The surface this nanobody covered in the models was mostly helical, with hydrophobic and aromatic side chains lying among acidic and polar ones, and with strand and loop residues alongside. It belonged to a DUF1858 domain-containing protein from Coprobacillaceae. All structures and outcomes here were computed predictions, and none was tested at the bench.

Target sequence: MNVVDFNMIVEINELLKEHNIDYNVHTIGGCASCGLELKQLGNDYPLDDIITLINQYLSTKWLKVIPQDDNPFYLIVLSKFD

Starting nanobody: QVQLVESGGGLVQAGGSLRLSCAASGYTSSIKVMGWYRQAPGKERELVAGITSGSGLTYYADSVKGRFTISRDNAKNTVYLQMNSLKPEDTAVYYCAASDSYFIDYDYWGQGTQVTVSS

Backbone model:
């Protein structure tokens, strides 16, 4: 099961804050295995760069995310082994 | 379609500094992210630092934060890794890597450059 746990969510959000990116990730409806939701908190920022930065962090955990086709703020969590 | 050539490796005493360069050539307009990996003998290859082509966002492994700095010269399609306060644990072959996707599946790799930090 491909899960971004609570500690990873905290670290991702700290990484975004360090880069002055006013976005956060969190679980979808409190479901850790349902993927992640990206929330915009302030100014627009290129989603491709946000996703790339998250994926550089997640690569050390053997995970990655991809945006959903119909809503790029919803991220599917995948294993790098799949 | 893309070739990566590293340079700047060598032997340095602990506490010293080195600057690695990675020059990209070929169809470089497709590159979305470049980064540095390292592999010490008997260990798995690990990410050291990365930088996006667009906004220039950077990411560092915890073991190098505060000591290493990645930068990019867009005009030269070259990425640099400034390594300060080097420790014997930093001894490894350093590989430049690049991806043409935002999902960090690195498709292109250099041949590597040896960094040796003596105590």
């Amino acid at each position: 099961m491909n899960v971004v746990d609570f500690n990873m969510i905290v670290e991702i959000n700290e990484l975004l804050k360090e880069h002055n990116i006013d976005y956060n990730v969190h679980t979808i409806g409190g479901c850790a295995s349902c993927g992640l939701e990206l929330k915009q908190l302030g100014n627009d920022y290129p989603l491709d760069d946000i996703i790339t930065l998250i994926n550089q962090y997640l690569s050390t955990k053997w995970l990655k995310v991809i945006p959903q086709d119909d809503n790029p703020f919803y991220l599917i969590v995948l294993s790098k082994f799949d | 379609q893309v070739q990566l050539v590293e340079s700047g490796g060598g032997l340095v005493q602990a506490g010293g500094s080195l600057r690695l360069s990675c020059a990209a050539s070929g169809y470089t307009s497709s590159i979305k992210v470049m980064g540095w990996y390292r592999q010490a003998p008997g260990k798995e290859r690990e990410l050291v630092a990365g930088i996006t082509s667009g906004s220039g966002l950077t990411y560092y492994a915890d073991s190098v934060k505060g000591r290493f700095t990645i930068s990019r010269d867009n005009a030269k399609n070259t990425v640099y890794l400034q390594m300060n306060s080097l420790k014997p644990e930093d001894t490894a072959v350093y590989y430049c890597a690049a991806s043409d996707s935002y999902f960090i599946d690195y498709d292109y790799w250099g041949q590597g450059t040896q960094v040796t930090v003596s105590s």

Numbering ran sequentially along each chain, with no antibody scheme. Each variant was made from the best design so far, called the working design. The starting nanobody could not be placed reliably on the target.

The variant with I to F at position 104, in CDR3, was a stronger predicted binder. A defined complex emerged, with the phenylalanine against target N55, Q56 and S59, perhaps because a broad ring covered that helical surface better than isoleucine. This became the working design.

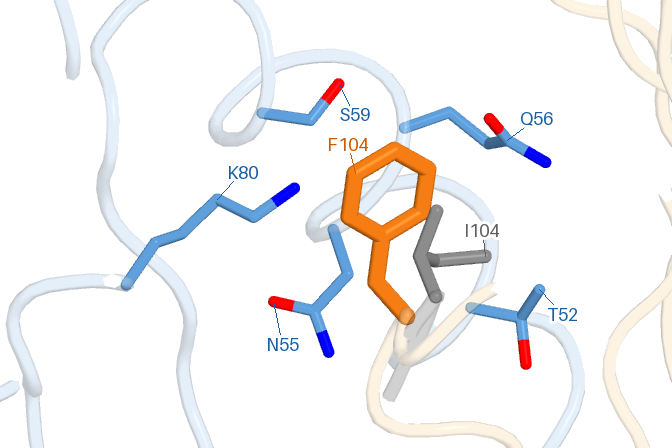
I to F at position 104, with the old side chain gray, the new one orange, and target T52, N55, Q56, S59 and K80 blue. In every panel, a dashed line is a polar contact in that particular model; the description keeps to bonds found in a majority of the models.

When the binder took on T to N at position 52, in CDR2, the result was a large predicted loss of binding. The threonine had rested against the target's own T52, and asparagine left no dependable pose. Its compact, branched shape may have mattered, and it was retained.

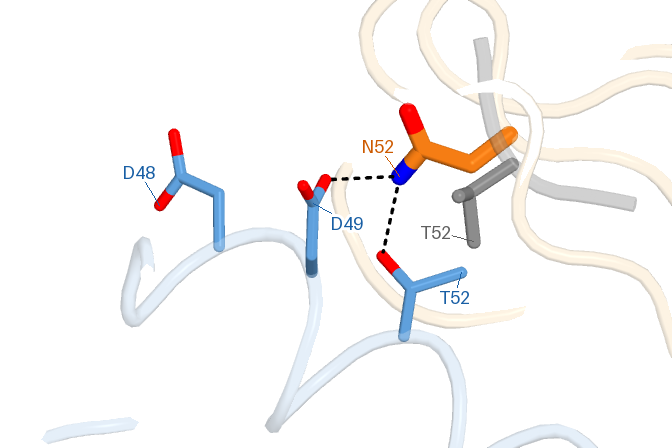
T to N at binder position 52, beside target D48, D49 and T52.

With S to D at position 55, also in CDR2, the computed verdict was severe impairment. Serine had touched target Y45 and hydrogen-bonded to target D49 through side chain and backbone. Aspartate, plausibly repelled by D49, left the placement uncertain and was dropped.

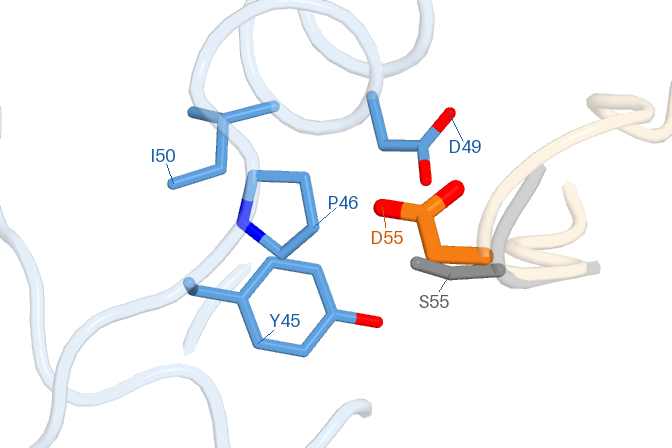
S to D at position 55, overlaid on the earlier pose, with target Y45, P46, D49 and I50.

Replacing Y with N at position 59 seemed very unfavorable to modelled binding. This CDR2 tyrosine had lain against target L15, Q56 and Y57. A short amide probably could not span that patch, and no convincing complex formed, so tyrosine stayed.

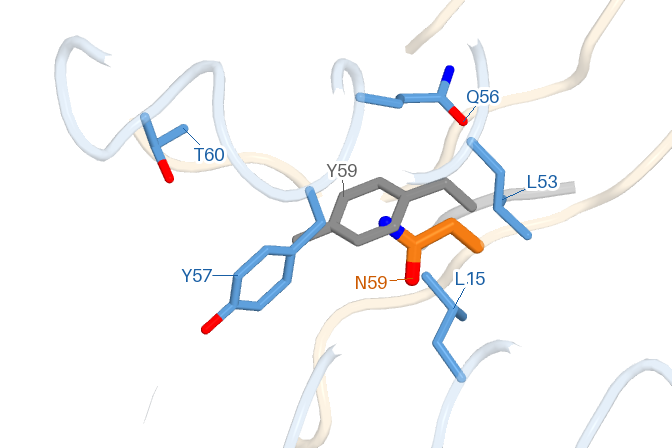
Y to N at position 59, near target L15, Q56 and Y57.

The verdict on L to N at position 57 was sharply reduced predicted binding. This CDR2 leucine had nestled among target H19, I21, Y45, D49 and L53. Asparagine lost the defined pose, likely because a polar amide was costly to bury in that partly greasy site, and it was discarded.

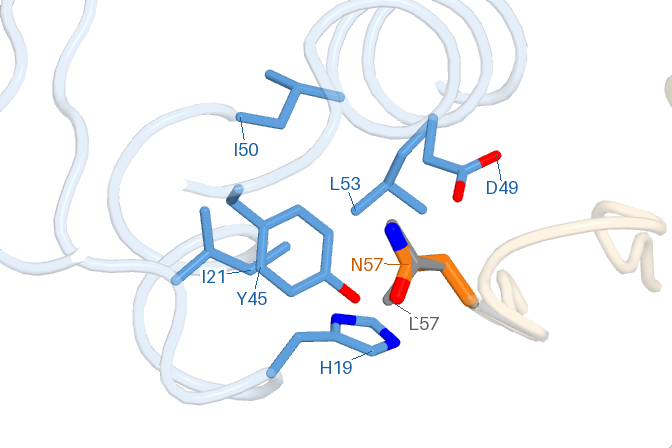
L to N at position 57, overlaid on the earlier pose, with target H19, I21, Y45, D49 and L53.

The variant with T to A at position 52 was a far weaker predicted binder and was set aside. Alanine removed the hydroxyl and methyl of the threonine that met target T52, and docking became unreliable. A smaller side chain apparently served no better than an amide.

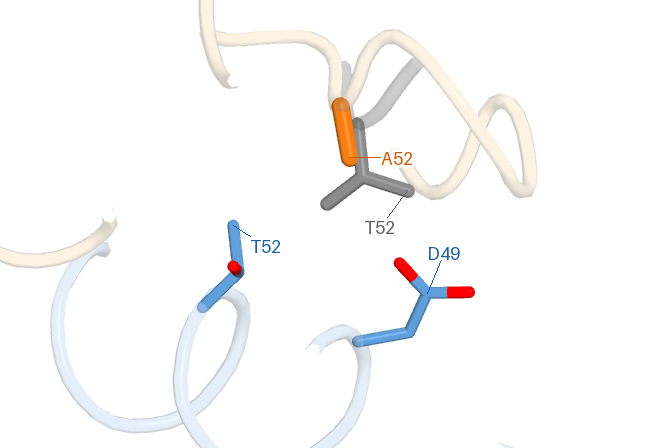
T to A at binder position 52, beside target D49 and T52.

Giving the binder Y to Q at position 59 brought a steep loss of computed binding. Glutamine reached further than asparagine but still gave no settled pose. Together, the two replacements suggested that target L15, Q56 and Y57 needed the broad face of tyrosine, which was kept.

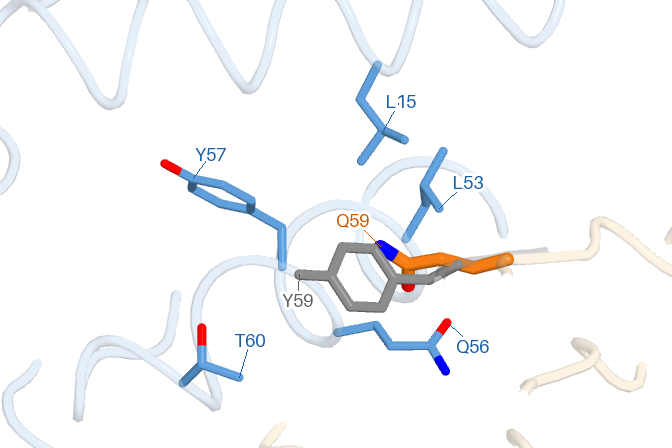
Y to Q at position 59, near target L15, Q56 and Y57.

Once L to F at position 57 was introduced, predicted binding was badly impaired. Leucine's fit around target I21 and L53 gave way to an uncertain placement. Hydrophobicity alone was apparently insufficient, and the ring may have been too bulky or too flat. Leucine remained.

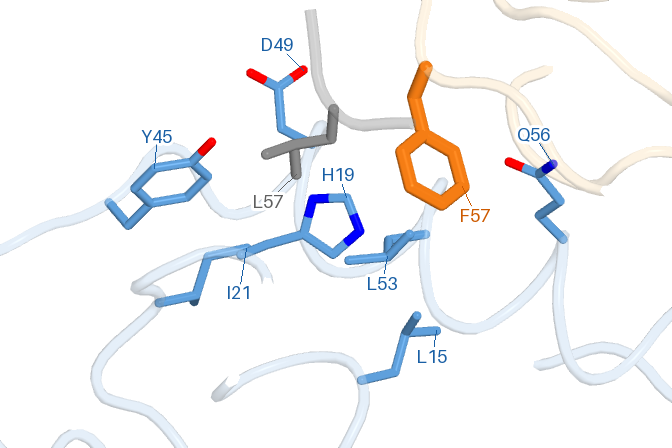
L to F at position 57, among target H19, I21, Y45, D49 and L53.

Placed in the working design, Y to G at position 102 appeared favorable to predicted binding. This CDR3 tyrosine had contacted target D48 and T52, with backbone hydrogen bonds to target T52 and N55. Glycine only grazed the latter pair, but binder K32 in CDR1 gained a salt bridge with target D48. Removing the ring may have let those charges meet. The replacement was carried forward.

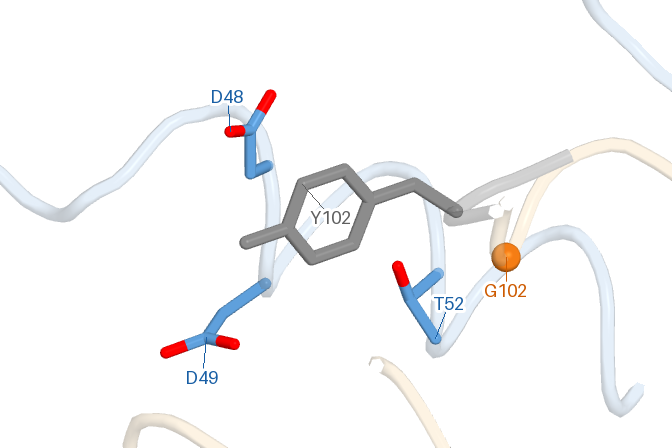
Y to G at position 102, with target D48, D49 and T52.

The computed verdict on V to L at position 33, in CDR1, was much weaker binding. Valine had sat against target T52 and Q56, whereas leucine yielded no trustworthy pose. The longer side chain may have crowded the helix, and it was not kept.

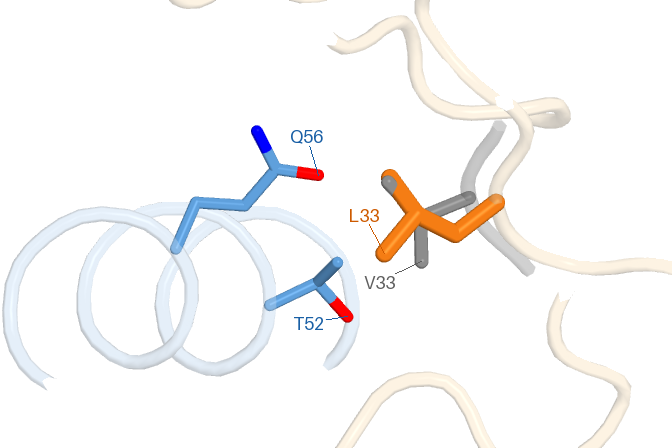
V to L at position 33, facing target T52 and Q56.

The variant carrying T to H at position 52 bound far more weakly in the prediction. Threonine's contact with target T52 again gave way to an unresolved complex. With alanine, asparagine and histidine all faring poorly, a close steric fit seemed likely, and threonine stayed.

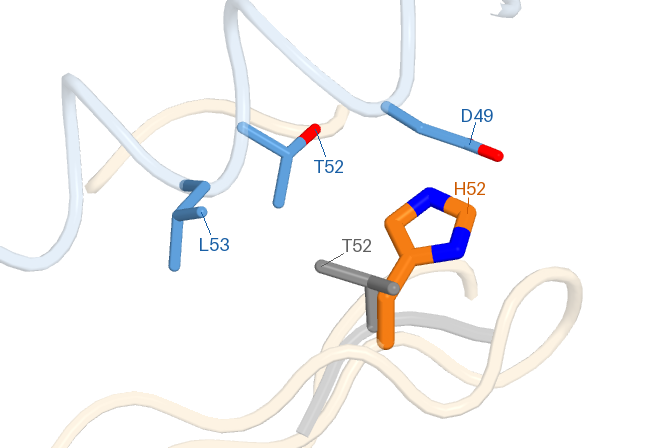
T to H at binder position 52, beside target D49, T52 and L53.

When the binder took on D to E at position 105, in CDR3, predicted binding was essentially unchanged. Aspartate had only brushed target K80, and glutamate made no lasting contact. Keeping the charge at a loosely engaged position presumably altered little, and the working design retained aspartate.

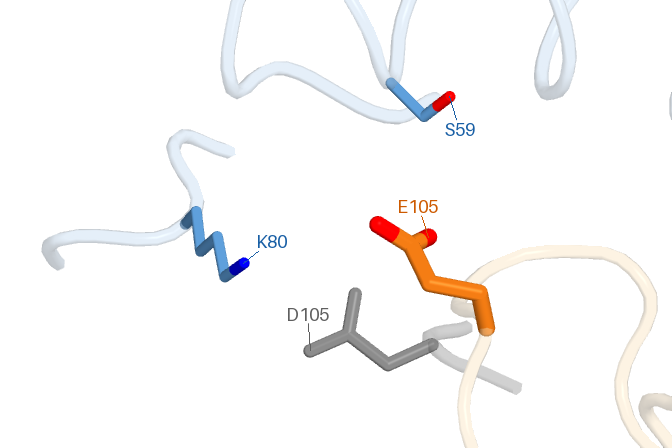
D to E at position 105, near target S59 and K80.

With F to G at position 104 introduced, the modelled verdict was improvement. By then the phenylalanine lay against target K64 instead of its earlier partners. Glycine gave up that contact and made a backbone hydrogen bond to target K80, possibly because a smaller, more flexible residue let the loop approach differently. Glycine went into the working design.

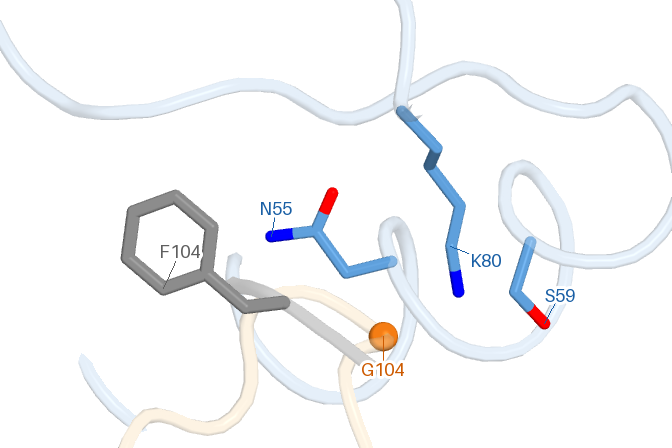
F to G at position 104, with the earlier binder overlaid on the new pose near target N55, S59 and K80.

Replacing S with I at position 55 appeared to help predicted binding. Serine's side-chain hydrogen bonds to target Y45 and D49 disappeared, while isoleucine pressed against target Y45, P46 and D49 and preserved the backbone bond to D49. Binder T52 and the G54 backbone gained hydrogen bonds to that aspartate, and T52 also leaned on it, although binder L57 lost touch with target Y45. The added packing and rearranged bonds probably outweighed the losses, and isoleucine was adopted.

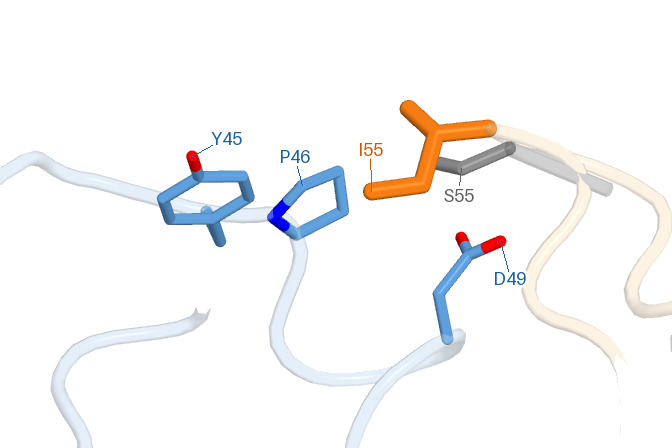
S to I at position 55, with target Y45, P46 and D49.

The verdict on D to N at position 105 was greatly reduced predicted binding. In the working design, this aspartate now formed a salt bridge with target K64. Asparagine, similar in shape but neutral, gave no reliable pose and was rejected. The charge had apparently come to matter at a position once only loosely engaged.

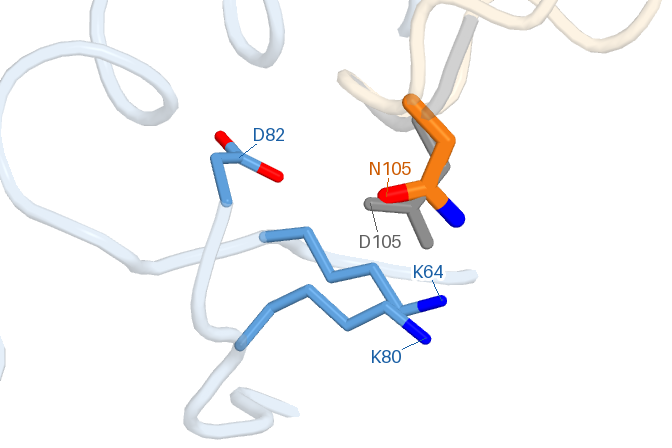
D to N at position 105, near target K64, K80 and D82.

The variant with Y to L at position 106, in CDR3, was a much weaker modelled binder. Tyrosine had hydrogen-bonded to target Q56, and leucine left the complex ill-defined. Loss of the hydroxyl, the ring or both could have been responsible, and tyrosine was kept.

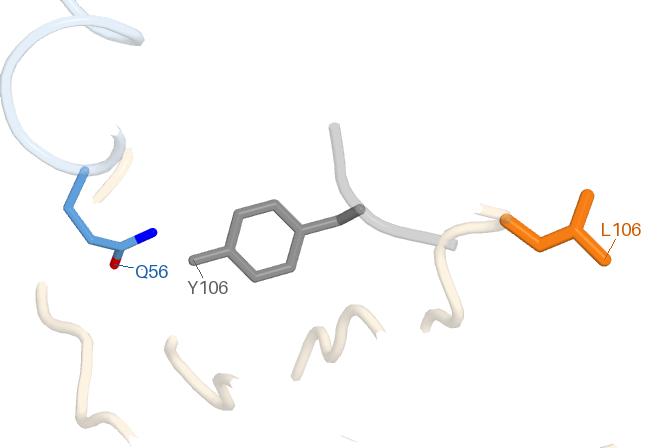
Y to L at position 106, overlaid on the earlier pose, with target Q56.

The best design overall differed from the start by S to I at position 55, Y to G at position 102 and I to G at position 104. It was predicted to bind far better than the starting nanobody, with a confidently modelled interface.

Final sequence: QVQLVESGGGLVQAGGSLRLSCAASGYTSSIKVMGWYRQAPGKERELVAGITSGIGLTYYADSVKGRFTISRDNAKNTVYLQMNSLKPEDTAVYYCAASDSGFGDYDYWGQGTQVTVSS

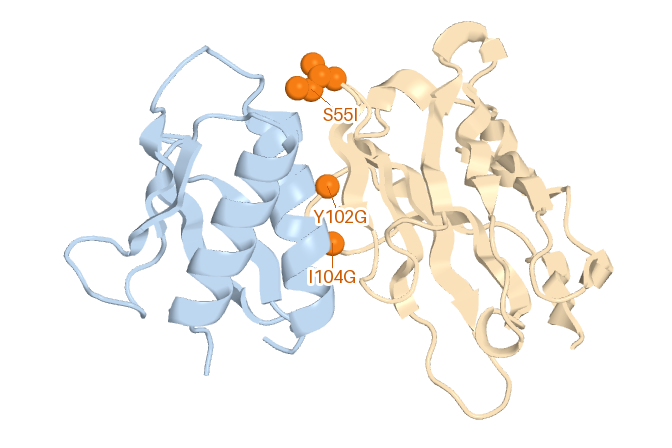
The whole final complex, with the target pale blue, the binder pale orange and side chains that differ from the start as orange spheres.

For this target, the predictions favored a closely fitted CDR2: threonine at 52 against target D49 and T52, isoleucine at 55 over target Y45 and P46, leucine at 57 among target H19, I21 and L53, and tyrosine at 59 across target L15, Q56 and Y57. Elsewhere they favored a compact valine at 33, glycines with backbone hydrogen bonds at 102 and 104, a negative charge at 105 for target K64, and tyrosine at 106 for target Q56. Binder K32 and K65 paired with target D48 and E18, respectively, and binder F103 covered target I66 and P67, though those binder positions were never varied. The models argued against an acid beside target D49, amides in place of the packing residues, resizing positions 52 or 57, enlarging 33, neutralizing 105 and putting leucine at 106.